# Side-chain swaps in a minibinder against immunoglobulin superfamily member 10

The target is an Ig-like C2-type domain of human immunoglobulin superfamily member 10.

Target sequence: PLVEAYQENGIHHTVFIGETLDLPCHSTGIPDASISWVIPGNNVLYQSSRDKKVLNNGTLRILQVTPKDQGYYRCVAANPSGVDFLIFQVS

Starting minibinder: NPPPRANPEERRRLYRFLRRFIEKFPESPKPGEEMSEENIDLILELYRVLLGVDLNREEVKEIVREILQ

In silico complex, binder last:
Amino acid sequence: PLVEAYQENGIHHTVFIGETLDLPCHSTGIPDASISWVIPGNNVLYQSSRDKKVLNNGTLRILQVTPKDQGYYRCVAANPSGVDFLIFQVS
Amino acid sequence: NPPPRANPEERRRLYRFLRRFIEKFPESPKPGEEMSEENIDLILELYRVLLGVDLNREEVKEIVREILQ
């Protein structure tokens, strides 16, 4: 069984400063896939912080968006059988 | 000591991972170019976090070169 991310690749999000932005990501697979978020600057997000929270369903919630939050956000889902990527561009 | 190189089954999984990374990553190198050390670092980190395996850095670079030729 292949690992798939069920969100549309290349989604461009335009947001106002101070808004909350939710980037949905979830995966299925056999065995169950793990997900990880890579935030702008190629930084793997290891844990939720005050301004970026990974919700139980895999969604990345970005609180009070600032201009420094612009860039590519990547959800990476992997298990031993495969990997998939979902990419969001935030502007 | 660097982590050991992959056995054949591990290498197949690694090859699939690297192909998808290159395919999906917006700034992947063009054929004939080398992948940046920053992206190699990211690959190693993601594989460890998601799959629990410490990859041999030189083996990853070799496979990436194979894919990009």
């Amino acid at each position: 069984p292949l690992v798939e991310a069920y969100q549309e690749n290349g989604i461009h999000h335009t947001v106002f400063i101070g808004e909350t932005l939710d980037l949905p990501c979830h995966s299925t697979g056999i065995p169950d896939a793990s997900i990880s978020w890579v935030i702008p600057g190629n930084n793997v997000l290891y844990q939720s912080s005050r301004d970026k929270k990974v919700l139980n369903n895999g969604t990345l919630r970005i609180l009070q968006v600032t201009p420094k939050d612009q860039g590519y956000y990547r959800c990476v889902a992997a298990n031993p059988s495969g990997v998939d990527f979902l990419i969001f561009q935030v502007s | 000591n660097p982590p050991p190189r992959a056995n054949p089954e591990e290498r197949r999984r690694l090859y699939r991972f690297l192909r998808r990374f290159i395919e999906k990553f917006p700034e992947s190198p063009k054929p004939g170019e080398e992948m940046s050390e920053e992206n190699i670092d990211l690959i190693l980190e993601l594989y460890r976090v998601l799959l629990g395996v410490d990859l041999n850095r030189e083996e990853v670079k070799e496979i990436v070169r194979e894919i990009l030729q």

All structures and binding outcomes here are computational predictions, not measurements.

## L42F and E45W

Both swaps lie in binder helix 2, where Leu42 rests against target Val38 and Asn42, and Glu45 touches target Val44 and hydrogen-bonds to Tyr46. The variant ranks lower than its parent, the starting design, and is dropped. It has no reliable pose; the rings may be too bulky here.

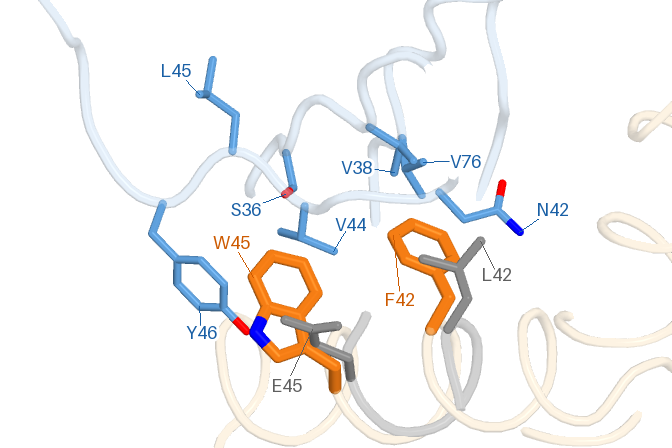
L42F and E45W laid onto the parent's pose near target Val38, Asn42, Val44 and Tyr46, with old side chains gray, new ones orange and target residues blue. Here and below, any dashes link polar atoms that lie close in one sampled model; the text goes by what most predictions agree on, which may be fewer bonds.

## F21I and L51Y

Binder Phe21, in helix 1, contacts target Phe85, while Leu51, in helix 2, meets target Ala78 and Asn79. The ranking hardly moves, and the parent stays. Ile21 still reaches Phe85, and Tyr51 hydrogen-bonds to the Asn79 backbone. Binder Leu50 loses target Ser34 through Ser36, so gains and losses may cancel.

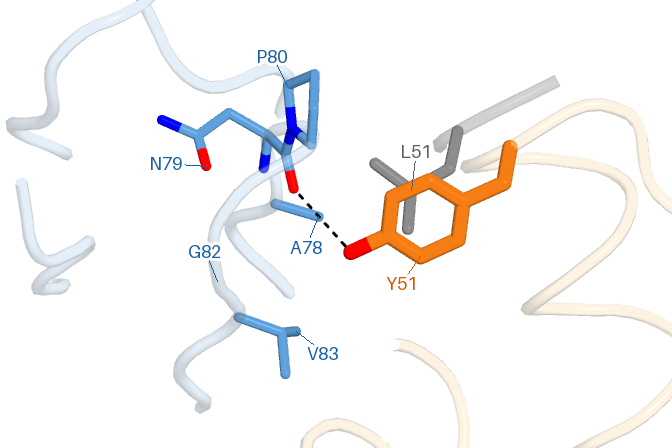
L51Y beside target Ala78, Asn79 and Pro80.

## R16H and L50Y

In helix 1, binder Arg16 hydrogen-bonds to the backbone of target Ser81; in helix 2, Leu50 covers target Ser34, Ile35, Ser36, Val76 and Ala78. This pair ranks far lower and is discarded. No dependable pose emerges, though tyrosine plausibly fits poorly where leucine lies close against the strands.

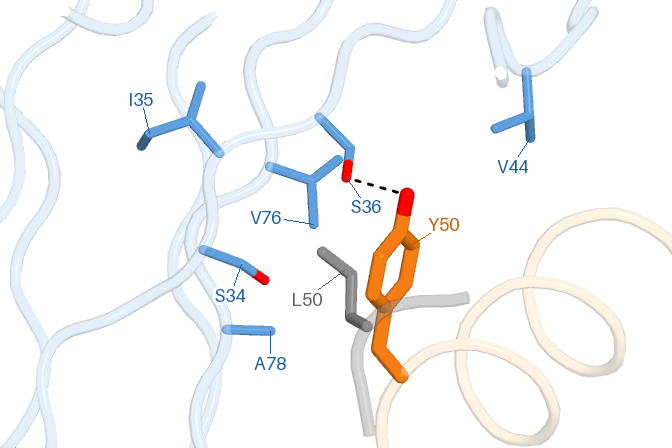
L50Y among target Ser34, Ser36, Val76 and Ala78.

## F17V and R48Y

Binder Phe17, in helix 1, leans on target Val83, and Arg48, in helix 2, hydrogen-bonds to target Tyr46. The variant ranks lower, leaving the parent in place. Val17 still touches Val83, but Tyr48 finds no steady partner. Either the smaller side chain or the missing hydrogen bond could be responsible.

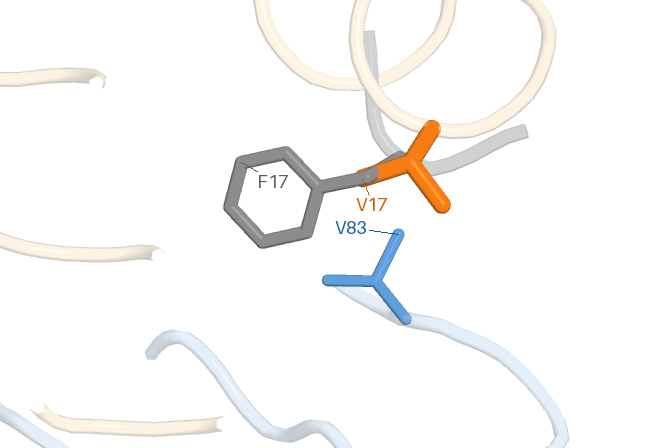
F17V next to target Val83.

## F25P and L46F

Phe25, in the binder's loop, lies against target Arg74, and helix 2 residue Leu46 sits among target Val38, Val44 and Val76. The result ranks far lower and is set aside. Its placement is uncertain; a ring may crowd the valines, or proline may distort the loop.

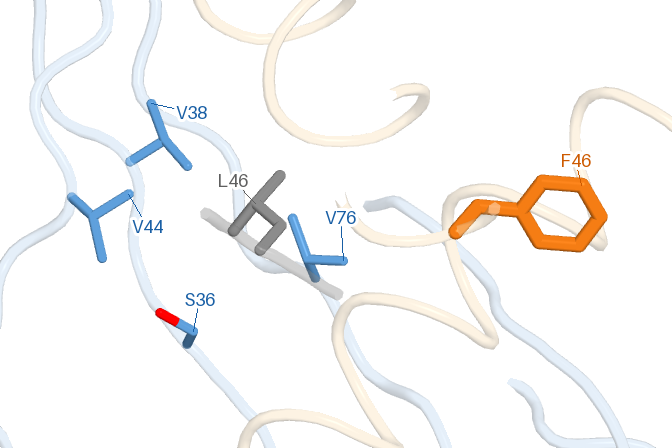
L46F laid onto the parent's pose near target Val38, Val44 and Val76.

## F25N and S36L

These loop swaps replace binder Phe25, which touches target Arg74, and binder Ser36, which has no steady target contact. The variant ranks higher and becomes the parent. Asn25 only grazes Arg74, Leu36 finds no partner, and binder Glu38 gains a backbone hydrogen bond with target Asn42. A small polar residue may suit the charged arginine's surroundings, though neither swap is tested alone.

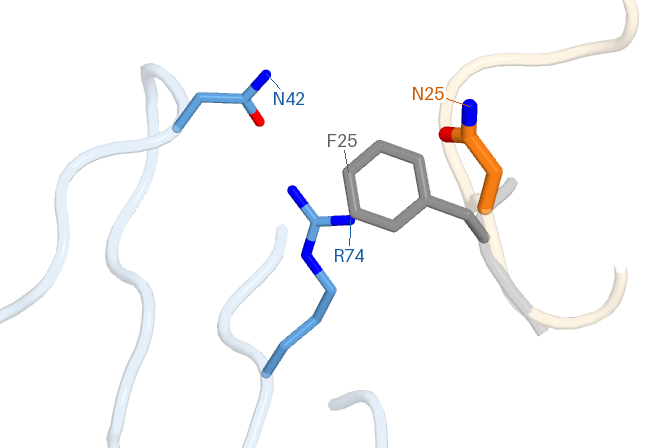
F25N near target Asn42 and Arg74.

## R20Y and N39S

Binder Arg20, in helix 1, touches target Val83 and Phe85 and forms a salt bridge with Asp84. In helix 2, Asn39 hydrogen-bonds to target Asn42. Together the swaps rank lower, and neither is kept. Tyr20 contacts target Gly82 and Val83 without the charge pairing, and both Ser39 and binder Glu38 lack the bond to Asn42. Those polar losses probably matter.

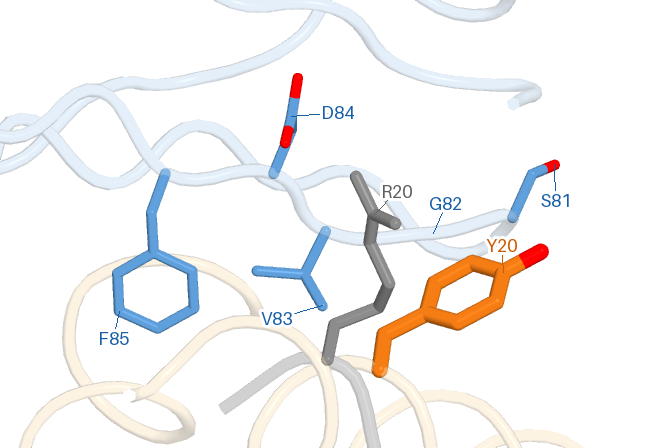
R20Y beside target Gly82, Val83, Asp84 and Phe85.

## P29I and L44I

Neither binder Pro29, in the loop, nor Leu44, in helix 2, steadily touches the target. The variant ranks far higher, and both swaps pass into the new parent. The isoleucines also stay out of contact, but target Arg74 now has a hydrogen bond from binder Asn25 and a salt bridge with binder Glu27. Binder Arg20 trades contact with target Phe85 for a bond to the Val83 backbone, while binder Pro26 leaves target Tyr72 and Arg74. The benefit seems indirect, perhaps through a repositioned loop.

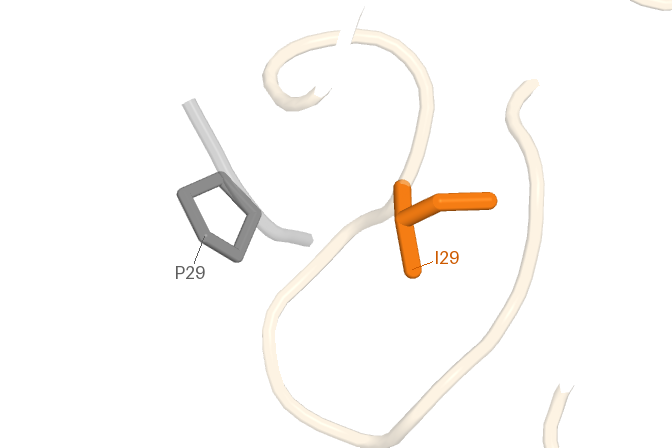
P29I with the old binder laid onto the new pose and no target residue near enough to draw.

## F21V and N25Y

Binder Phe21 rests on target Phe85, and Asn25 hydrogen-bonds to target Arg74. This variant ranks far below the parent and is dropped. Val21 and Tyr25 keep those partners, yet the binder loses its Glu27 salt bridge and the bond from Asn39 to target Asn42. The altered side-chain sizes may unsettle these other polar contacts.

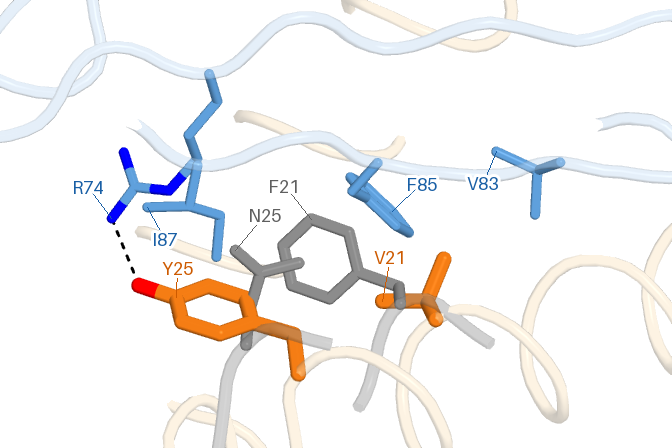
F21V and N25Y near target Arg74, Phe85 and Ile87.

## E38K and L46K

In binder helix 2, Glu38 only brushes target Asn42, whereas Leu46 nestles among target Val38, Val44 and Val76. The lysine pair ranks far lower and is not retained. No trustworthy pose results, but burying a charge among valines is a likely cost.

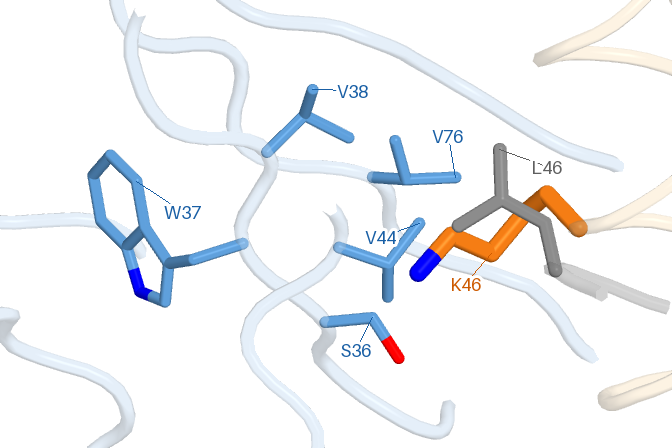
L46K beside target Val38, Val44 and Val76.

## N25F and L51Y

The swaps replace binder Asn25, bonded to target Arg74, and Leu51, which now touches target Ala78, Asn79 and Pro80. The ranking falls sharply, so the parent stands. Phe25 contacts target Arg74, Phe85 and Ile87, and Tyr51 bonds to the Asn79 backbone, but binder positions 25, 27, 39 and 48 lose their polar links. Since L51Y appeared earlier in a neutral pair, suspicion leans toward N25F.

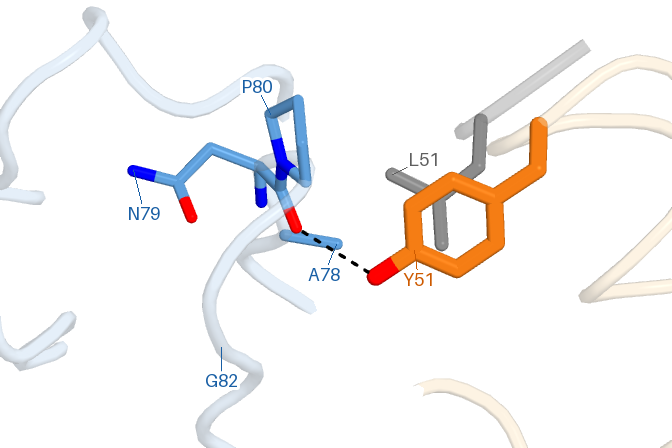
L51Y near target Ala78, Asn79 and Pro80.

## E38T and L51S

Binder Glu38 skims target Asn42, while Leu51 covers target Ala78 through Pro80. The variant ranks far lower and is discarded. Thr38 makes a backbone hydrogen bond with Asn42, but Ser51 has no lasting contact, and binder Arg13 leaves Pro80. Uncovering this largely nonpolar patch may outweigh the added bond.

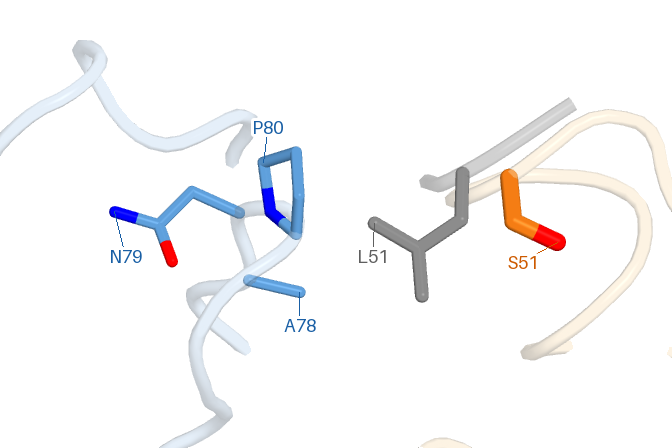
L51S with target Ala78, Asn79 and Pro80.

## R13I and N25F

Binder Arg13, in helix 1, lies on target Pro80, and Asn25 bonds to target Arg74. Ranking far lower, this variant does not replace the parent. Ile13 still meets Pro80 and Phe25 touches Arg74, but Arg74 loses its hydrogen bond and its salt bridge with binder Glu27. Nonpolar contact seems a poor substitute.

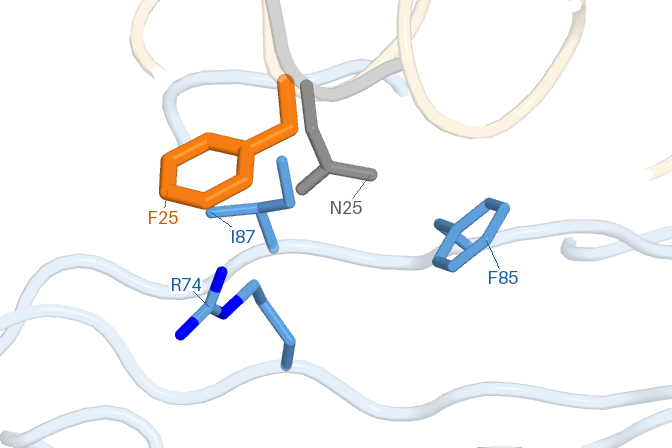
N25F beside target Arg74, Phe85 and Ile87.

## N25M and E45M

Methionines replace binder Asn25, the partner of target Arg74, and Glu45, which touches target Val44 and bonds to Tyr46. The pair ranks far lower and is dropped. Met25 lies against Arg74 and Met45 against Val44, neither making a hydrogen bond, and binder Arg48 also releases Tyr46. Lost polar pairing at either site could explain the fall.

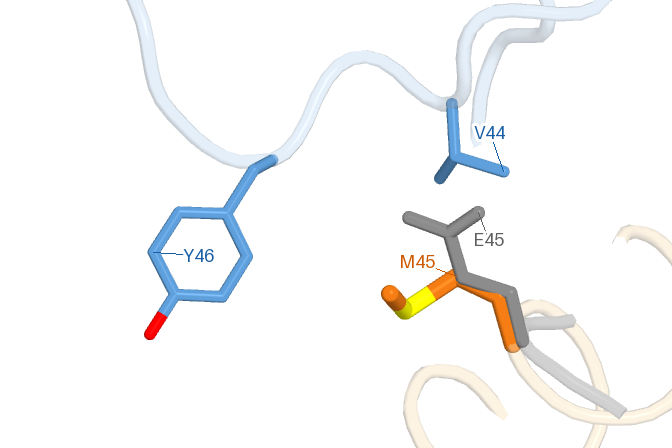
E45M near target Val44 and Tyr46.

## F17H and L18I

In binder helix 1, Phe17 contacts target Val83, while Leu18 has no steady target partner. The variant ranks far lower, and the parent remains. His17 touches target Gly82 and Val83, and Ile18 stays out of contact. Binder Arg13 leaves target Pro80, and binder Arg20 and Arg48 lose hydrogen bonds. Val83 may favor a large nonpolar neighbor, or the branched isoleucine may disturb the helix.

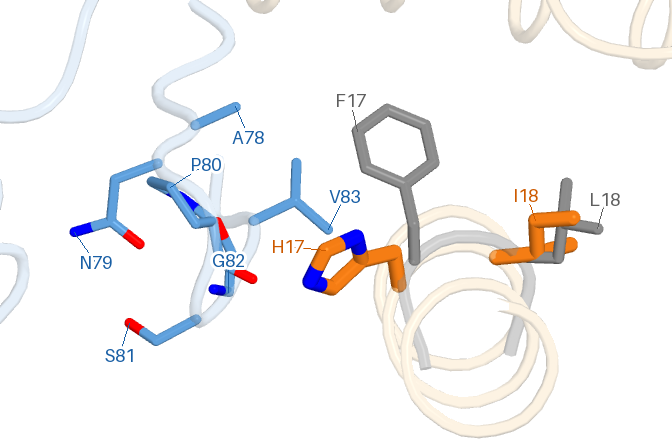
F17H and L18I near target Pro80, Gly82 and Val83.

## N25F and V49I

Binder Asn25 bonds to target Arg74, and Val49, in helix 2, rests against target Tyr46. These swaps rank far lower and are set aside. Ile49 reaches target Val44 as well as Tyr46, but binder Arg48 loses its bond to Tyr46, and Phe25 merely touches Arg74. Extra packing apparently fails to repay the lost hydrogen bonds.

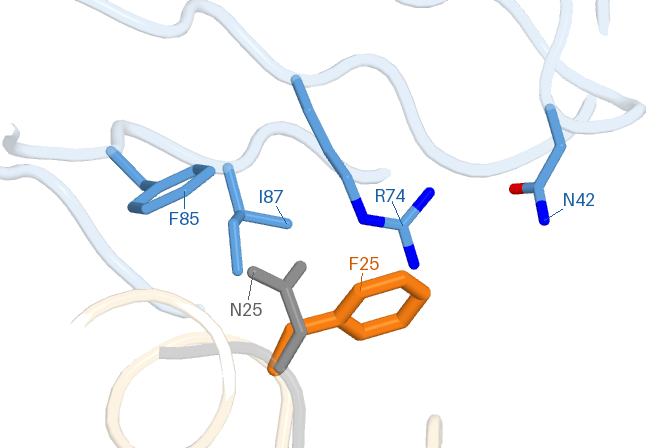
N25F with target Asn42, Arg74, Phe85 and Ile87.

## L42F and L50Y

Binder Leu42 meets target Val38 and Asn42, and Leu50 spans target Ser34 through Ser36, Val76 and Ala78. The variant ranks far below the parent and is not kept. The pose shifts: Phe42 contacts target Val38, Arg74, Val76 and Phe85, while Tyr50 meets Val76, Ala78 and Val83. Binder Arg20 leaves Val83. The larger rings seem to push the binder out of register, consistent with the earlier setbacks involving each.

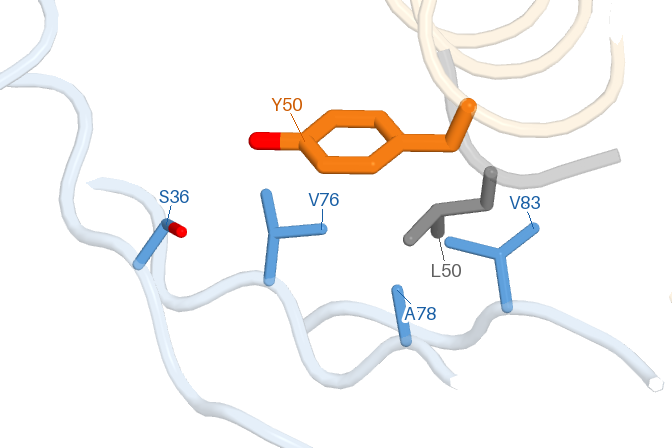
L50Y near target Val76, Ala78 and Val83, with the old binder laid onto the new pose.

## R20D and L51F

Binder Arg20 bonds to the backbone of target Val83 and pairs with Asp84; Leu51 covers target Ala78 through Pro80. A far lower ranking leaves the parent unchanged. Asp20 keeps the backbone bond but lacks the salt bridge, and Phe51 touches only Asn79 and Pro80. Binder Leu50 also loses target Ile35 and Ser36. Repulsion from Asp84 and disturbed packing are both plausible causes.

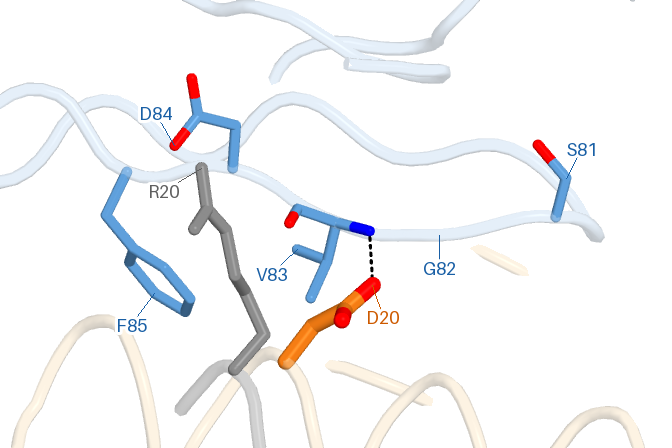
R20D beside target Val83, Asp84 and Phe85.

## N25F and V49P

Here the swaps remove binder Asn25, bonded to target Arg74, and Val49, which touches target Tyr46. The variant ranks far lower and is dropped. Phe25 lies against target Arg74, Phe85 and Ile87 without a hydrogen bond, and Pro49 leaves Tyr46, scarcely reaching target Ser36. Beyond these losses, proline may strain helix 2.

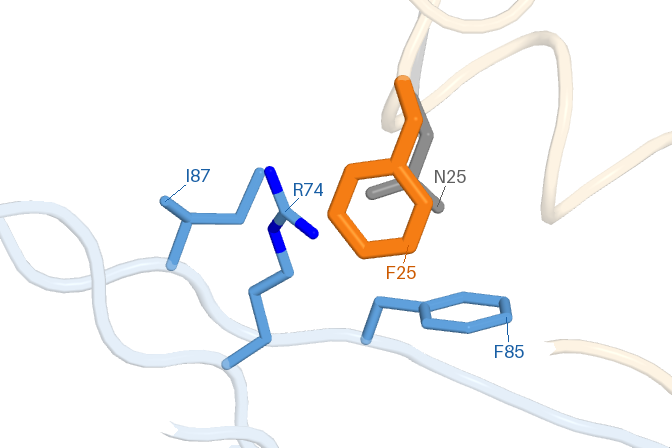
N25F near target Arg74, Phe85 and Ile87.

## The design with F25N, P29I, S36L and L44I

The best design carries these four swaps and ranks far higher than the start, with a confidently predicted interface.

Final sequence: NPPPRANPEERRRLYRFLRRFIEKNPESIKPGEEMLEENIDLIIELYRVLLGVDLNREEVKEIVREILQ

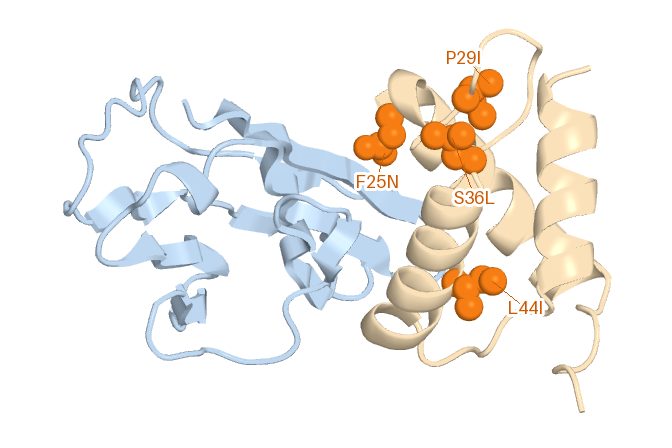
The whole final complex, with the target pale blue, the binder pale orange and side chains that differ from the start as orange spheres.

## What this target wants from a binder

Because the swaps come in pairs, preferences at single positions are inferences. The predictions favor aliphatic side chains along helix 2: Leu42, Leu46, Leu50 and Leu51 cover the target strands around Val38, Val44, Val76 and Ala78, and binder Val49 meets target Tyr46. On helix 1, Phe17 and Phe21 supply nonpolar cover for target Val83 and Phe85, although isoleucine appears tolerable at position 21.

Around this core, the predictions favor matched polar partners. Binder Arg20 and Lys24 pair with target Asp84, binder Asn39 with target Asn42, and binder Glu45 and Arg48 with target Tyr46. Target Arg74 is best served by a small polar residue at binder position 25 and an acid at 27, an arrangement that residues outside the interface may help to set.

The predictions disfavor aromatic rings at binder positions 42, 46 and 50, charge at 46, proline at 49, serine at 51, loss of the positive charge at 20, and large hydrophobic residues at 25. Added packing generally ranks lower when it comes at the expense of the surrounding hydrogen bonds and salt bridges.